# Editing a nanobody against the carrier domain of ataP

The target was the carrier domain of the nonribosomal peptide synthetase ataP from *Aspergillus terreus*.

Target sequence: MQINIRNEIARELNVPTTELDDSLSFTALGGHSLSALRLVSICKRIGLSLAVGELLHDIPIKDIISRSTGMY

Starting nanobody, numbered sequentially along its chain: QVQLVESGGGSVQAGGSLRLSCAASGTTFNFVTVGWFRQAPGKEREGVAALRVAKGAPYYADSVKGRFTVSLDNAKNTVYLQMNSLKPEDTALYYCAALVLVPGPDGGDEVELYWGQGTQVTVSA

The two are predicted to dock like this:
């Protein structure tokens, strides 16, 4: 689950999964409101539960991933 | 639990304008992010415009910048897309999407994604 969520975040940010710096926020890596909506839509379609409320806040991606597996 | 209903689509000649509306209804909710997507025949669905409600800063795809404006009327729970200087390339089925905050089972809030059914926009040369 967490690896799949990480992969989808990396894909949306157009970075290789191995190069994703998950100590940074989605927005710090170039994410925005449109890419956030697309990411949430993709994740829901493939059955991944993403903690989407925090995606556009200045919160590290690693924390978003952790909250996604524990809440939804 | 939340429904999004688009309206305002139709046929227009190139250079014309249309305003799409997306009315939200359902249980108590607050918008987090709202946006518009479109899908032309034979193409993938693409993002058009989005607005992060708390920040008020819209984001637009390069193909529509300067021509389209996304906005939200919180009092009416309605998202708008003003489309000016329309081109045949803008012909597509337009969908609204919303991330909304809804009450959760333990009194906490949950974020849910909702989509509308789509409204057709056709721009003739």
């Amino acid at each position: 689950m967490q690896i799949n969520i990480r992969n989808e975040i990396a894909r949306e940010l157009n970075v290789p999964t191995t190069e994703l710096d998950d100590s940074l926020s989605f927005t710090a890596l170039g994410g925005h409101s449109l890419s956030a909506l697309r990411l949430v839509s993709i994740c829901k379609r493939i059955g991944l539960s993403l903690a989407v409320g925090e995606l556009l806040h200045d919160i590290p991606i690693k924390d978003i991933i952790s909250r996604s597996t524990g809440m939804y | 639990q939340v429904q999004l209903v688009e309206s305002g689509g139709g046929s227009v000649q190139a250079g014309g304008s249309l305003r799409l509306s997306c009315a939200a209804s359902g249980t108590t909710f607050n918008f987090v992010t709202v946006g518009w997507f479109r899908q032309a025949p034979g193409k993938e669905r693409e993002g058009v415009a989005a607005l992060r409600v708390a920040k008020g800063a819209p984001y637009y795809a390069d193909s529509v910048k300067g021509r389209f404006t996304v906005s939200l009327d919180n009092a009416k729970n309605t998202v708008y897309l003003q489309m000016n200087s329309l081109k045949p390339e803008d012909t597509a089925l337009y969908y609204c999407a919303a991330l909304v905050l809804v009450p959760g089972p333990d009194g906490g809030d949950e974020v849910e994604l909702y989509w509308g059914q789509g409204t057709q926009v056709t721009v003739s040369a």

All structures and changes in binding described here were predicted by computation, and none was measured.

## Candidate 1: T33P, Y59R, L113I

The first candidate changed one residue in each binding loop: T33P in CDR1, Y59R in CDR2 and L113I in CDR3. The starting nanobody could not be placed reliably on the target, so the old residues had no assignable contacts.

Relative to the start, the edits were predicted to be detrimental to binding and were dropped. The placement remained uncertain, leaving no structural explanation.

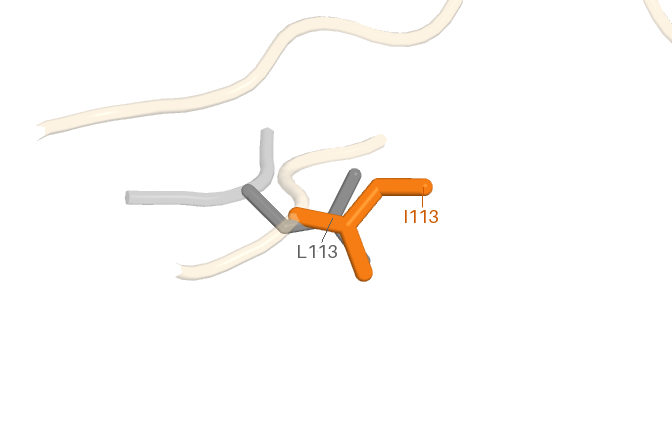
L113I, with the old binder laid onto the new pose, shows the old side chain in gray and the new in orange; target residues, blue in other close-ups, are too distant to be drawn. Only one of the repeated predictions is pictured each time, with dashes for its possible hydrogen bonds; a bond that most other predictions lack is treated as absent in the text.

## Candidate 2: T33F, L113R

T33F put an aromatic ring in CDR1, and L113R put a positive charge in CDR3. Neither old residue had a known partner.

Incorporating the pair was expected to reduce affinity, so the starting design was retained. Again, no dependable binding mode emerged to show why.

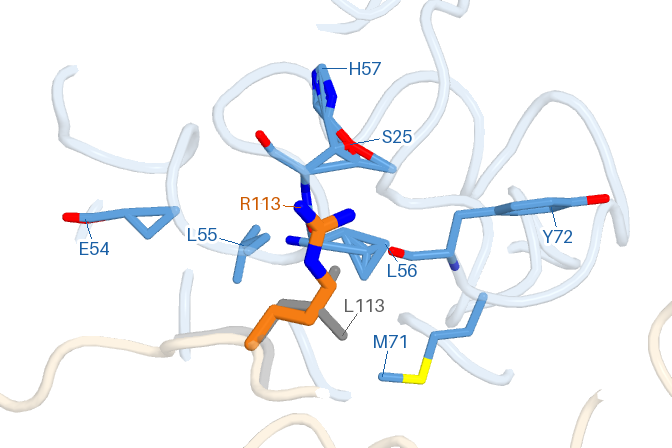
L113R, with the old binder laid onto the new pose, is shown with target residues including Glu54, Leu55, Leu56 and His57.

## Candidate 3: G35S, R52Y, Y59F

G35S added a small side chain in CDR1, while R52Y and Y59F removed a charge and a hydroxyl, respectively, from CDR2. The original contacts were likewise undefined.

Carrying these edits, the binder was predicted to bind worse than the start. Its position on the target stayed unresolved, and the edits were set aside.

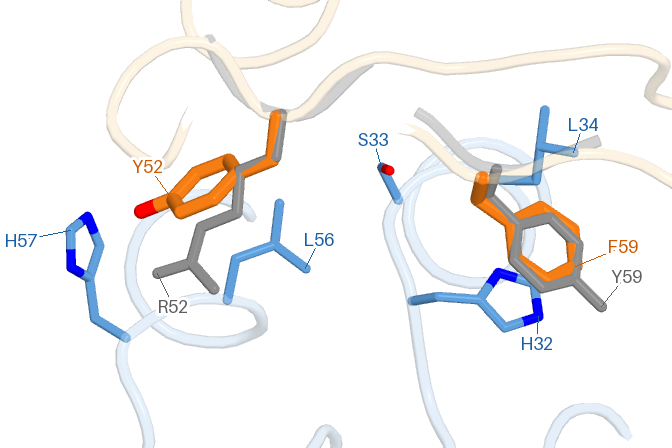
R52Y and Y59F are shown with target His32, Ser33, Leu34, Leu56 and His57.

## Candidate 4: T33Y, Y59H

T33Y replaced a small CDR1 residue with a phenol ring, and Y59H put a smaller ring in CDR2. Neither Thr33 nor Tyr59 of the binder had established contacts.

The pair was judged likely to benefit binding, and this candidate became the best design so far. The complex now had a defined arrangement. Binder Tyr33 lay against target Ser33, Ala36 and Leu37, while binder His59 hydrogen-bonded to target His32 and touched both it and Leu34. The broad tyrosine ring plausibly covered the small side chains of the target helix, with histidine suiting the polar residue beside them. Neither edit was tested alone.

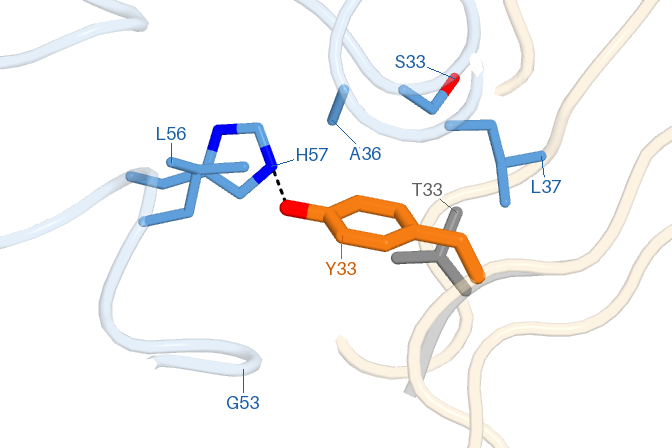
T33Y is shown with target Ser33, Ala36, Leu37, Gly53, Leu56 and His57.

## Candidate 5: V32K, A50T, H59T

This candidate combined V32K, A50T and H59T. Binder Val32 had no persistent contact, but Ala50 sat against target Ser33 and Leu34, its backbone hydrogen-bonded to that serine. Binder His59 engaged target His32 and Leu34.

Incorporating the edits was predicted to reduce affinity sharply, and they were rejected. The binder no longer had a reliable placement. A branched threonine may have crowded the close approach at position 50, or losing the histidine ring may have removed an anchor.

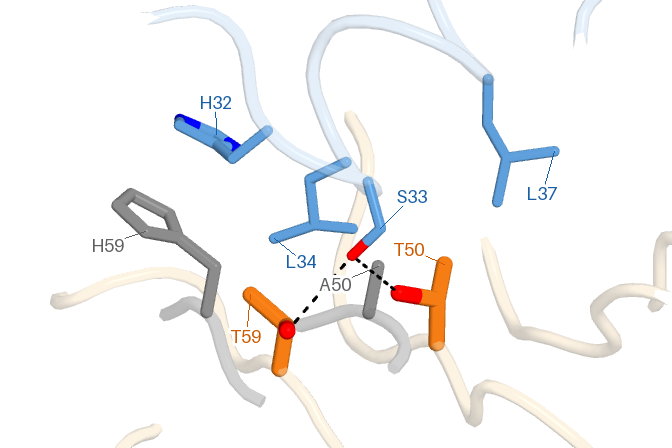
A50T and H59T are shown with target His32, Ser33, Leu34 and Leu37.

## Candidate 6: R52N, L101E, D109R, E112D

R52N shortened a CDR2 residue that only grazed target Ser33 and His57. In CDR3, L101E and D109R changed residues without lasting contacts, and E112D shortened an acid that formed a salt bridge with target Lys44.

With all four edits, the binder was modelled to bind better than the best design so far, and they were carried forward. Binder Asp112 kept the salt bridge, Asn52 brushed target Ser33, and Glu101 and Arg109 found no regular partner. Elsewhere, binder Val111 gained contact with target Leu56. Removing a long, poorly engaged arginine may have helped the loops settle, although no single edit could be credited.

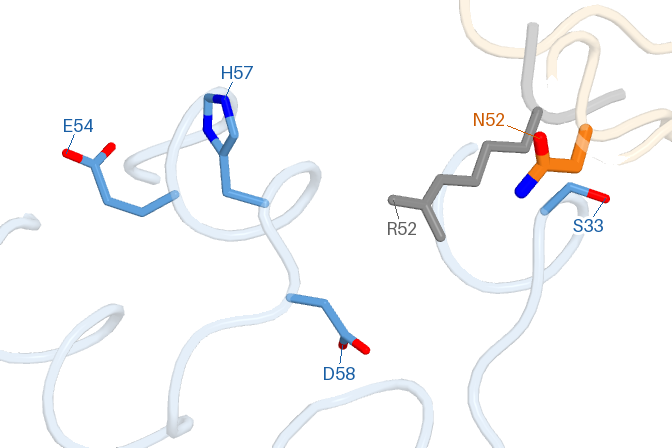
R52N is shown with target Ser33, Glu54, His57 and Asp58.

## Candidate 7: V100A

V100A trimmed a CDR3 valine that made no sustained contact with the target.

Relative to the best design so far, the edit was predicted to be beneficial, and it was kept. Binder Ala100 did not engage the target either, so the contacts did not explain the gain. An indirect effect on loop shape was one possibility.

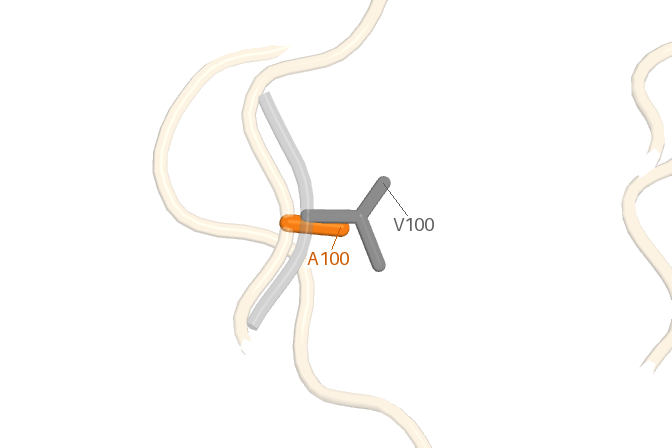
V100A is shown with no target residue near enough to be drawn.

## Candidate 8: V111S

V111S put a small polar residue in place of a CDR3 valine that rested on target Val52 and Leu56.

Incorporating it was expected to reduce affinity greatly, and the candidate was discarded. Binder Ser111 scarcely reached target Val52. Binder Val32, Tyr33 and Leu99 lost their contacts with target Leu56, Ser33 and Leu37, respectively. Instead, binder Asn52 met target Leu56, Tyr33 hydrogen-bonded to that leucine's backbone, and the backbone of binder Leu113 bonded to target Lys44. Weakening the hydrophobic contact apparently let the interface shift, and the new hydrogen bonds did not compensate.

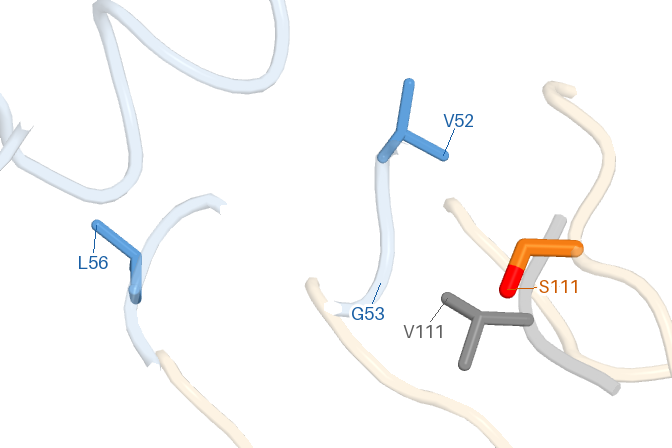
V111S is shown with target Val52, Gly53 and Leu56.

## Candidate 9: V34A, A54S, V111S

V111S was tried again, now with V34A in CDR1 and A54S in CDR2. Binder Val111 lay on target Val52 and Leu56, binder Val34 only skimmed target Leu37, and binder Ala54 had no stable contact.

Carrying the three edits, the binder was predicted to bind better than the best design so far, and all were adopted. Binder Ser111 now sat against target Val52, while Ala34 and Ser54 remained as peripheral as their predecessors. The backbones of binder Ala50 and Leu51 gained hydrogen bonds to target Ser33, and framework Phe37 reached target Ser41. Because V111S alone had scored so differently, one or both companion edits probably changed how the loops were seated. The effect of an edit could thus depend on its background.

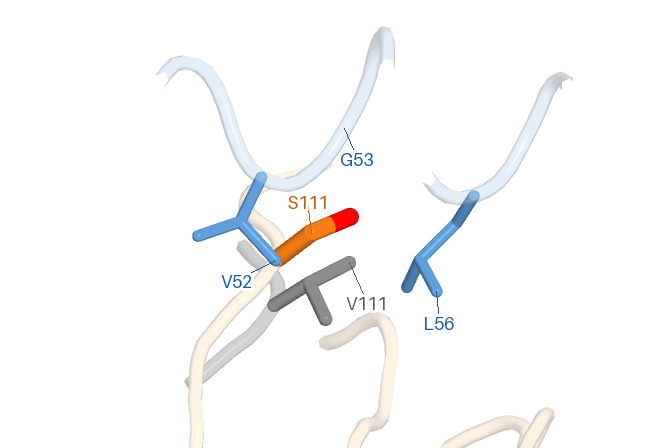
V111S is shown in this candidate beside target Val52, Gly53 and Leu56.

## Candidate 10: N52M, L99I, L113M

N52M replaced a residue in light contact with target Ser33. L99I and L113M reshaped two CDR3 leucines: Leu99 touched target Ala36, Leu37, Val40 and Leu56, and Leu113 touched target Val40, Ser41 and Lys44.

The set was judged likely to be strongly detrimental to binding and was not kept. Binder Ile99 gave up target Ala36 and Leu56 for Val52, and binder Met113 exchanged target Lys44 for Leu37. Binder Met52 reached target Leu56, which binder Val32 lost. Binder Tyr33 left target Ser33 and Leu37 and bonded to the backbone of target Val52. The leucine replacements preserved hydrophobicity, so side-chain shape may have mattered, though the methionine at position 52 could also have driven the rearrangement.

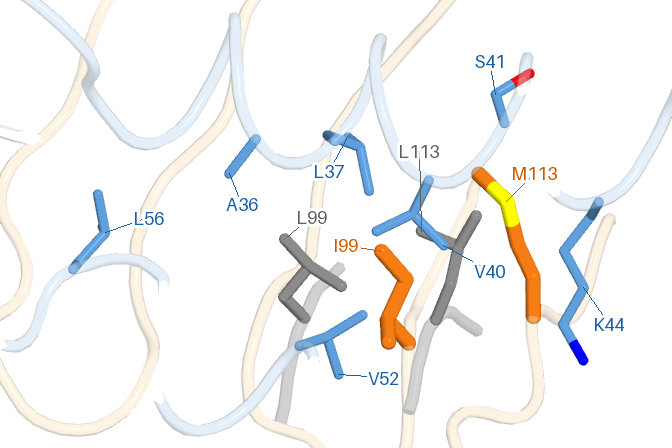
L99I and L113M are shown with target Ala36, Leu37, Val40, Ser41, Lys44, Val52 and Leu56.

## Candidate 11: N52H, A97L

N52H and A97L enlarged two binder residues that made only glancing contact with target Ser33 and Leu37, respectively.

Incorporating them brought a large fall in computed affinity, and both were dropped. Binder Leu97 pressed against target Leu37, while His52 touched target Leu56 and made a backbone hydrogen bond to target Ser33. Despite these and other gains, binder Val32 lost target Leu56, Phe37 lost target Ser41, and Leu51 lost its bond to target Ser33. Binder Tyr33 again bonded to the backbone of target Val52. The resemblance to candidates 8 and 10 suggested that contact between binder position 52 and target Leu56 marked a less favorable seating.

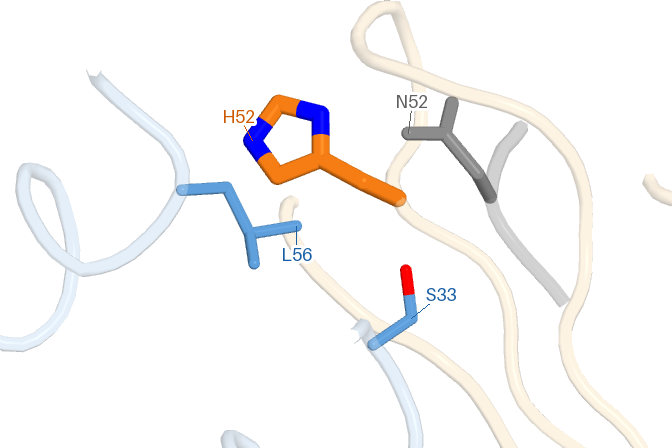
N52H is shown with target Ser33 and Leu56.

## Candidate 12: F31L, A57N, G104L

F31L in CDR1 and G104L in CDR3 altered residues with no consistent target contact. A57N changed a CDR2 alanine that just reached target Ser33.

With these edits, the binder was expected to bind better than the best design so far, which it replaced. Binder Asn57 still only brushed target Ser33, Leu31 and Leu104 remained unengaged, and Phe37 lost its contact with target Ser41. These contacts did not account for the improvement.

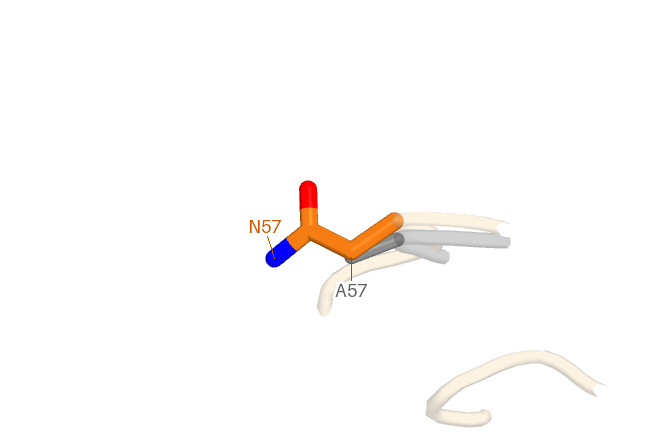
A57N is shown without target residues, none being close enough to draw.

## Candidate 13: S54A, H59Y, S111I

S54A and H59Y restored two starting residues, and S111I introduced a larger hydrophobic side chain. Binder Ser54 had no regular partner, His59 lay against target His32, and Ser111 lay against target Val52.

Relative to the best design so far, the edits were predicted to be highly detrimental, and they were rejected. Binder Tyr59 still touched target His32, but Ile111 met target Leu56 instead of Val52. Binder Leu99 lost target Ala36 and Leu56, and Glu101 lost a hydrogen bond that it had by then formed with target His57. The isoleucine may have displaced binder Leu99 from the hydrophobic patch, although either reversion could have contributed.

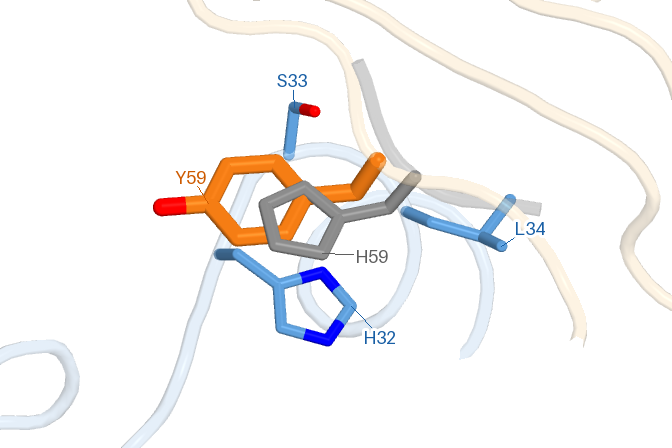
H59Y is shown with target His32, Ser33 and Leu34.

## Candidate 14: G35M, L51S, H59F, R109Q

The edits were G35M, L51S, H59F and R109Q. In the binder, Gly35 grazed target Leu37, the Leu51 backbone bonded to target Ser33, His59 touched target His32, and Arg109 had no lasting contact.

Incorporating the set was predicted to lower affinity substantially, and it was discarded. No trustworthy arrangement of the complex remained. Methionine may have lacked room where glycine had been, or phenylalanine may have suited target His32 less well than a polar ring did.

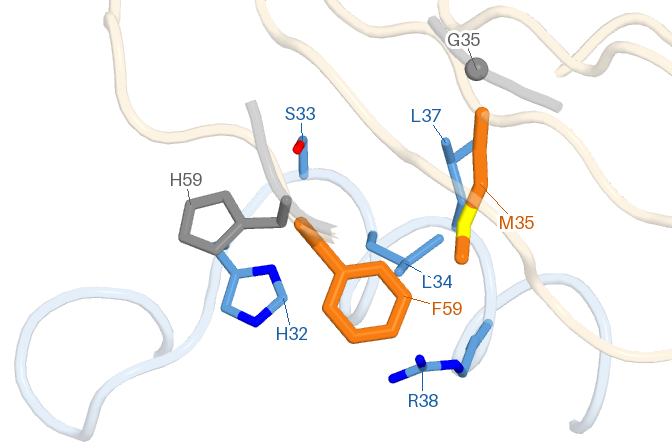
H59F and G35M, with the variant laid onto the earlier design's pose, are shown with target His32, Ser33, Leu34, Leu37 and Arg38.

## Candidate 15: A50Q, S111M, D112F, L113Q

A50Q enlarged the binder alanine beside target Ser33 and Leu34. S111M, D112F and L113Q rewrote a CDR3 stretch in which Ser111 touched target Val52, Asp112 paired with target Lys44, and Leu113 lay along target Val40, Ser41 and Lys44.

Carrying these edits, the binder was modelled to bind far worse than the best design so far, which was retained. The candidate could not be placed with confidence. Losing both the acid and the neighboring hydrophobic leucine was a plausible cause, as was crowding at binder position 50.

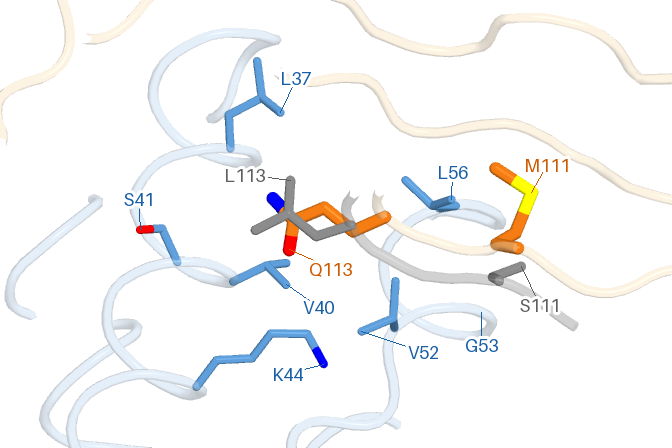
L113Q and S111M, laid onto the earlier design's pose, are shown with target residues including Val40, Ser41, Lys44, Val52 and Leu56.

## Candidate 16: A50Y, L51R, H59S, R109H

A50Y and L51R changed the two binder residues whose backbones bonded to target Ser33. H59S removed the ring beside target His32, and R109H changed a residue with no persistent partner.

The combination was judged likely to be very detrimental to binding and was dropped. Its binding mode was uncertain. Bulkier side chains may have held the CDR2 backbone away from the target, while serine could hardly cover the same surface as histidine.

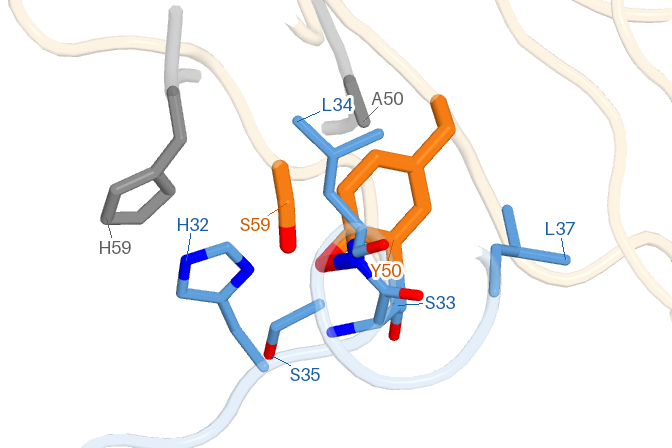
A50Y and H59S are shown with target His32, Ser33, Leu34, Ser35 and Leu37.

## Candidate 17: Y33W, A50H, D112V

Y33W enlarged the binder ring lying on target Ser33, Ala36, Leu37 and Leu56. A50H added bulk beside target Ser33 and Leu34, and D112V removed the acid paired with target Lys44.

Incorporating the edits was expected to reduce affinity severely, and none was kept. The complex again lacked a reliable arrangement. Crowding around target Ser33 and loss of the salt bridge were both reasonable explanations, but they could not be separated.

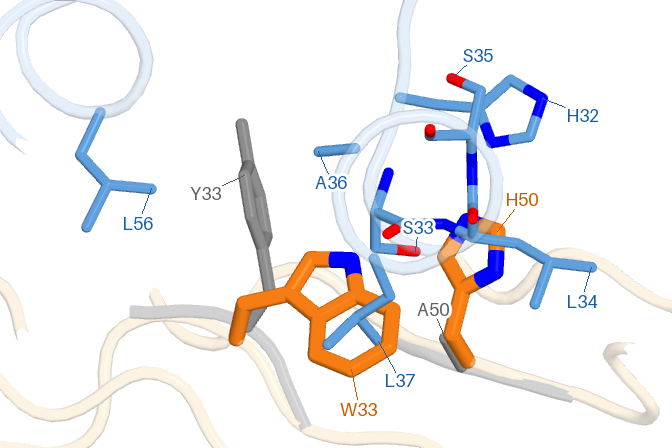
Y33W and A50H, laid onto the earlier design's pose, are shown with target residues including Ser33, Leu34, Ala36, Leu37 and Leu56.

## The resulting design

Candidate 12 was the best overall and was predicted to bind far better than the start, with a confidently modelled interface. It carried F31L, T33Y and V34A in CDR1; R52N, A54S, A57N and Y59H in CDR2; and V100A, L101E, G104L, D109R, V111S and E112D in CDR3.

Final sequence: QVQLVESGGGSVQAGGSLRLSCAASGTTFNLVYAGWFRQAPGKEREGVAALNVSKGNPHYADSVKGRFTVSLDNAKNTVYLQMNSLKPEDTALYYCAALAEVPLPDGGRESDLYWGQGTQVTVSA

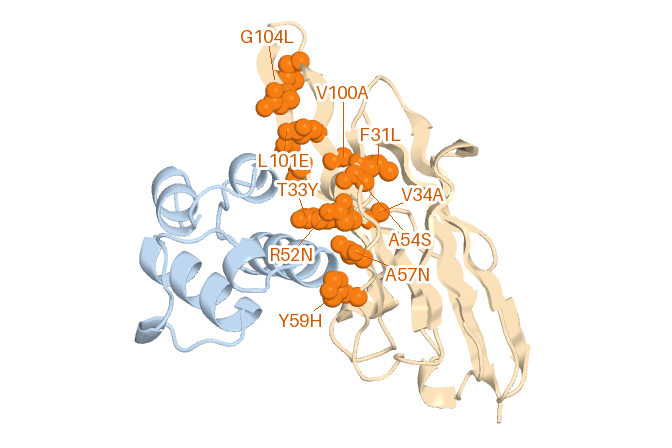
The whole final complex is shown with the target in pale blue, the binder in pale orange and the side chains that differ from the start as orange spheres.

## What the target wanted from a binder

The predictions favored hydrophobic cover for target Ala36, Leu37, Val40 and Leu56. In the binder, an aromatic Tyr33 and an aliphatic Leu99 supplied most of it, with Val32 on target Leu56 and Leu113 along target Val40, Ser41 and Lys44. Framework Phe37 added contact with target Leu37 and Arg38, and framework Trp115 with target Ser41.

Around this core, they favored matched polar groups. The backbones of binder Ala50 and Leu51 hydrogen-bonded to target Ser33, and binder His59 lay against target His32. Among the binder's acids, Asp112 formed a salt bridge with target Lys44, as glutamate had before it, framework Glu44 paired with target Arg45, and Glu101 hydrogen-bonded to target His57.

The predictions disfavored every candidate that enlarged binder Ala50, replaced His59, Leu99 or Leu113, removed the acid at position 112, or put a bulkier residue in place of Asn52. Those edits all came in combinations, so their individual costs remained uncertain. Serine at binder position 111 was favored only in company with Ala34 and Ser54. Overall, the predictions favored keeping the core seated and CDR2 close to the target over adding new contacts at their expense.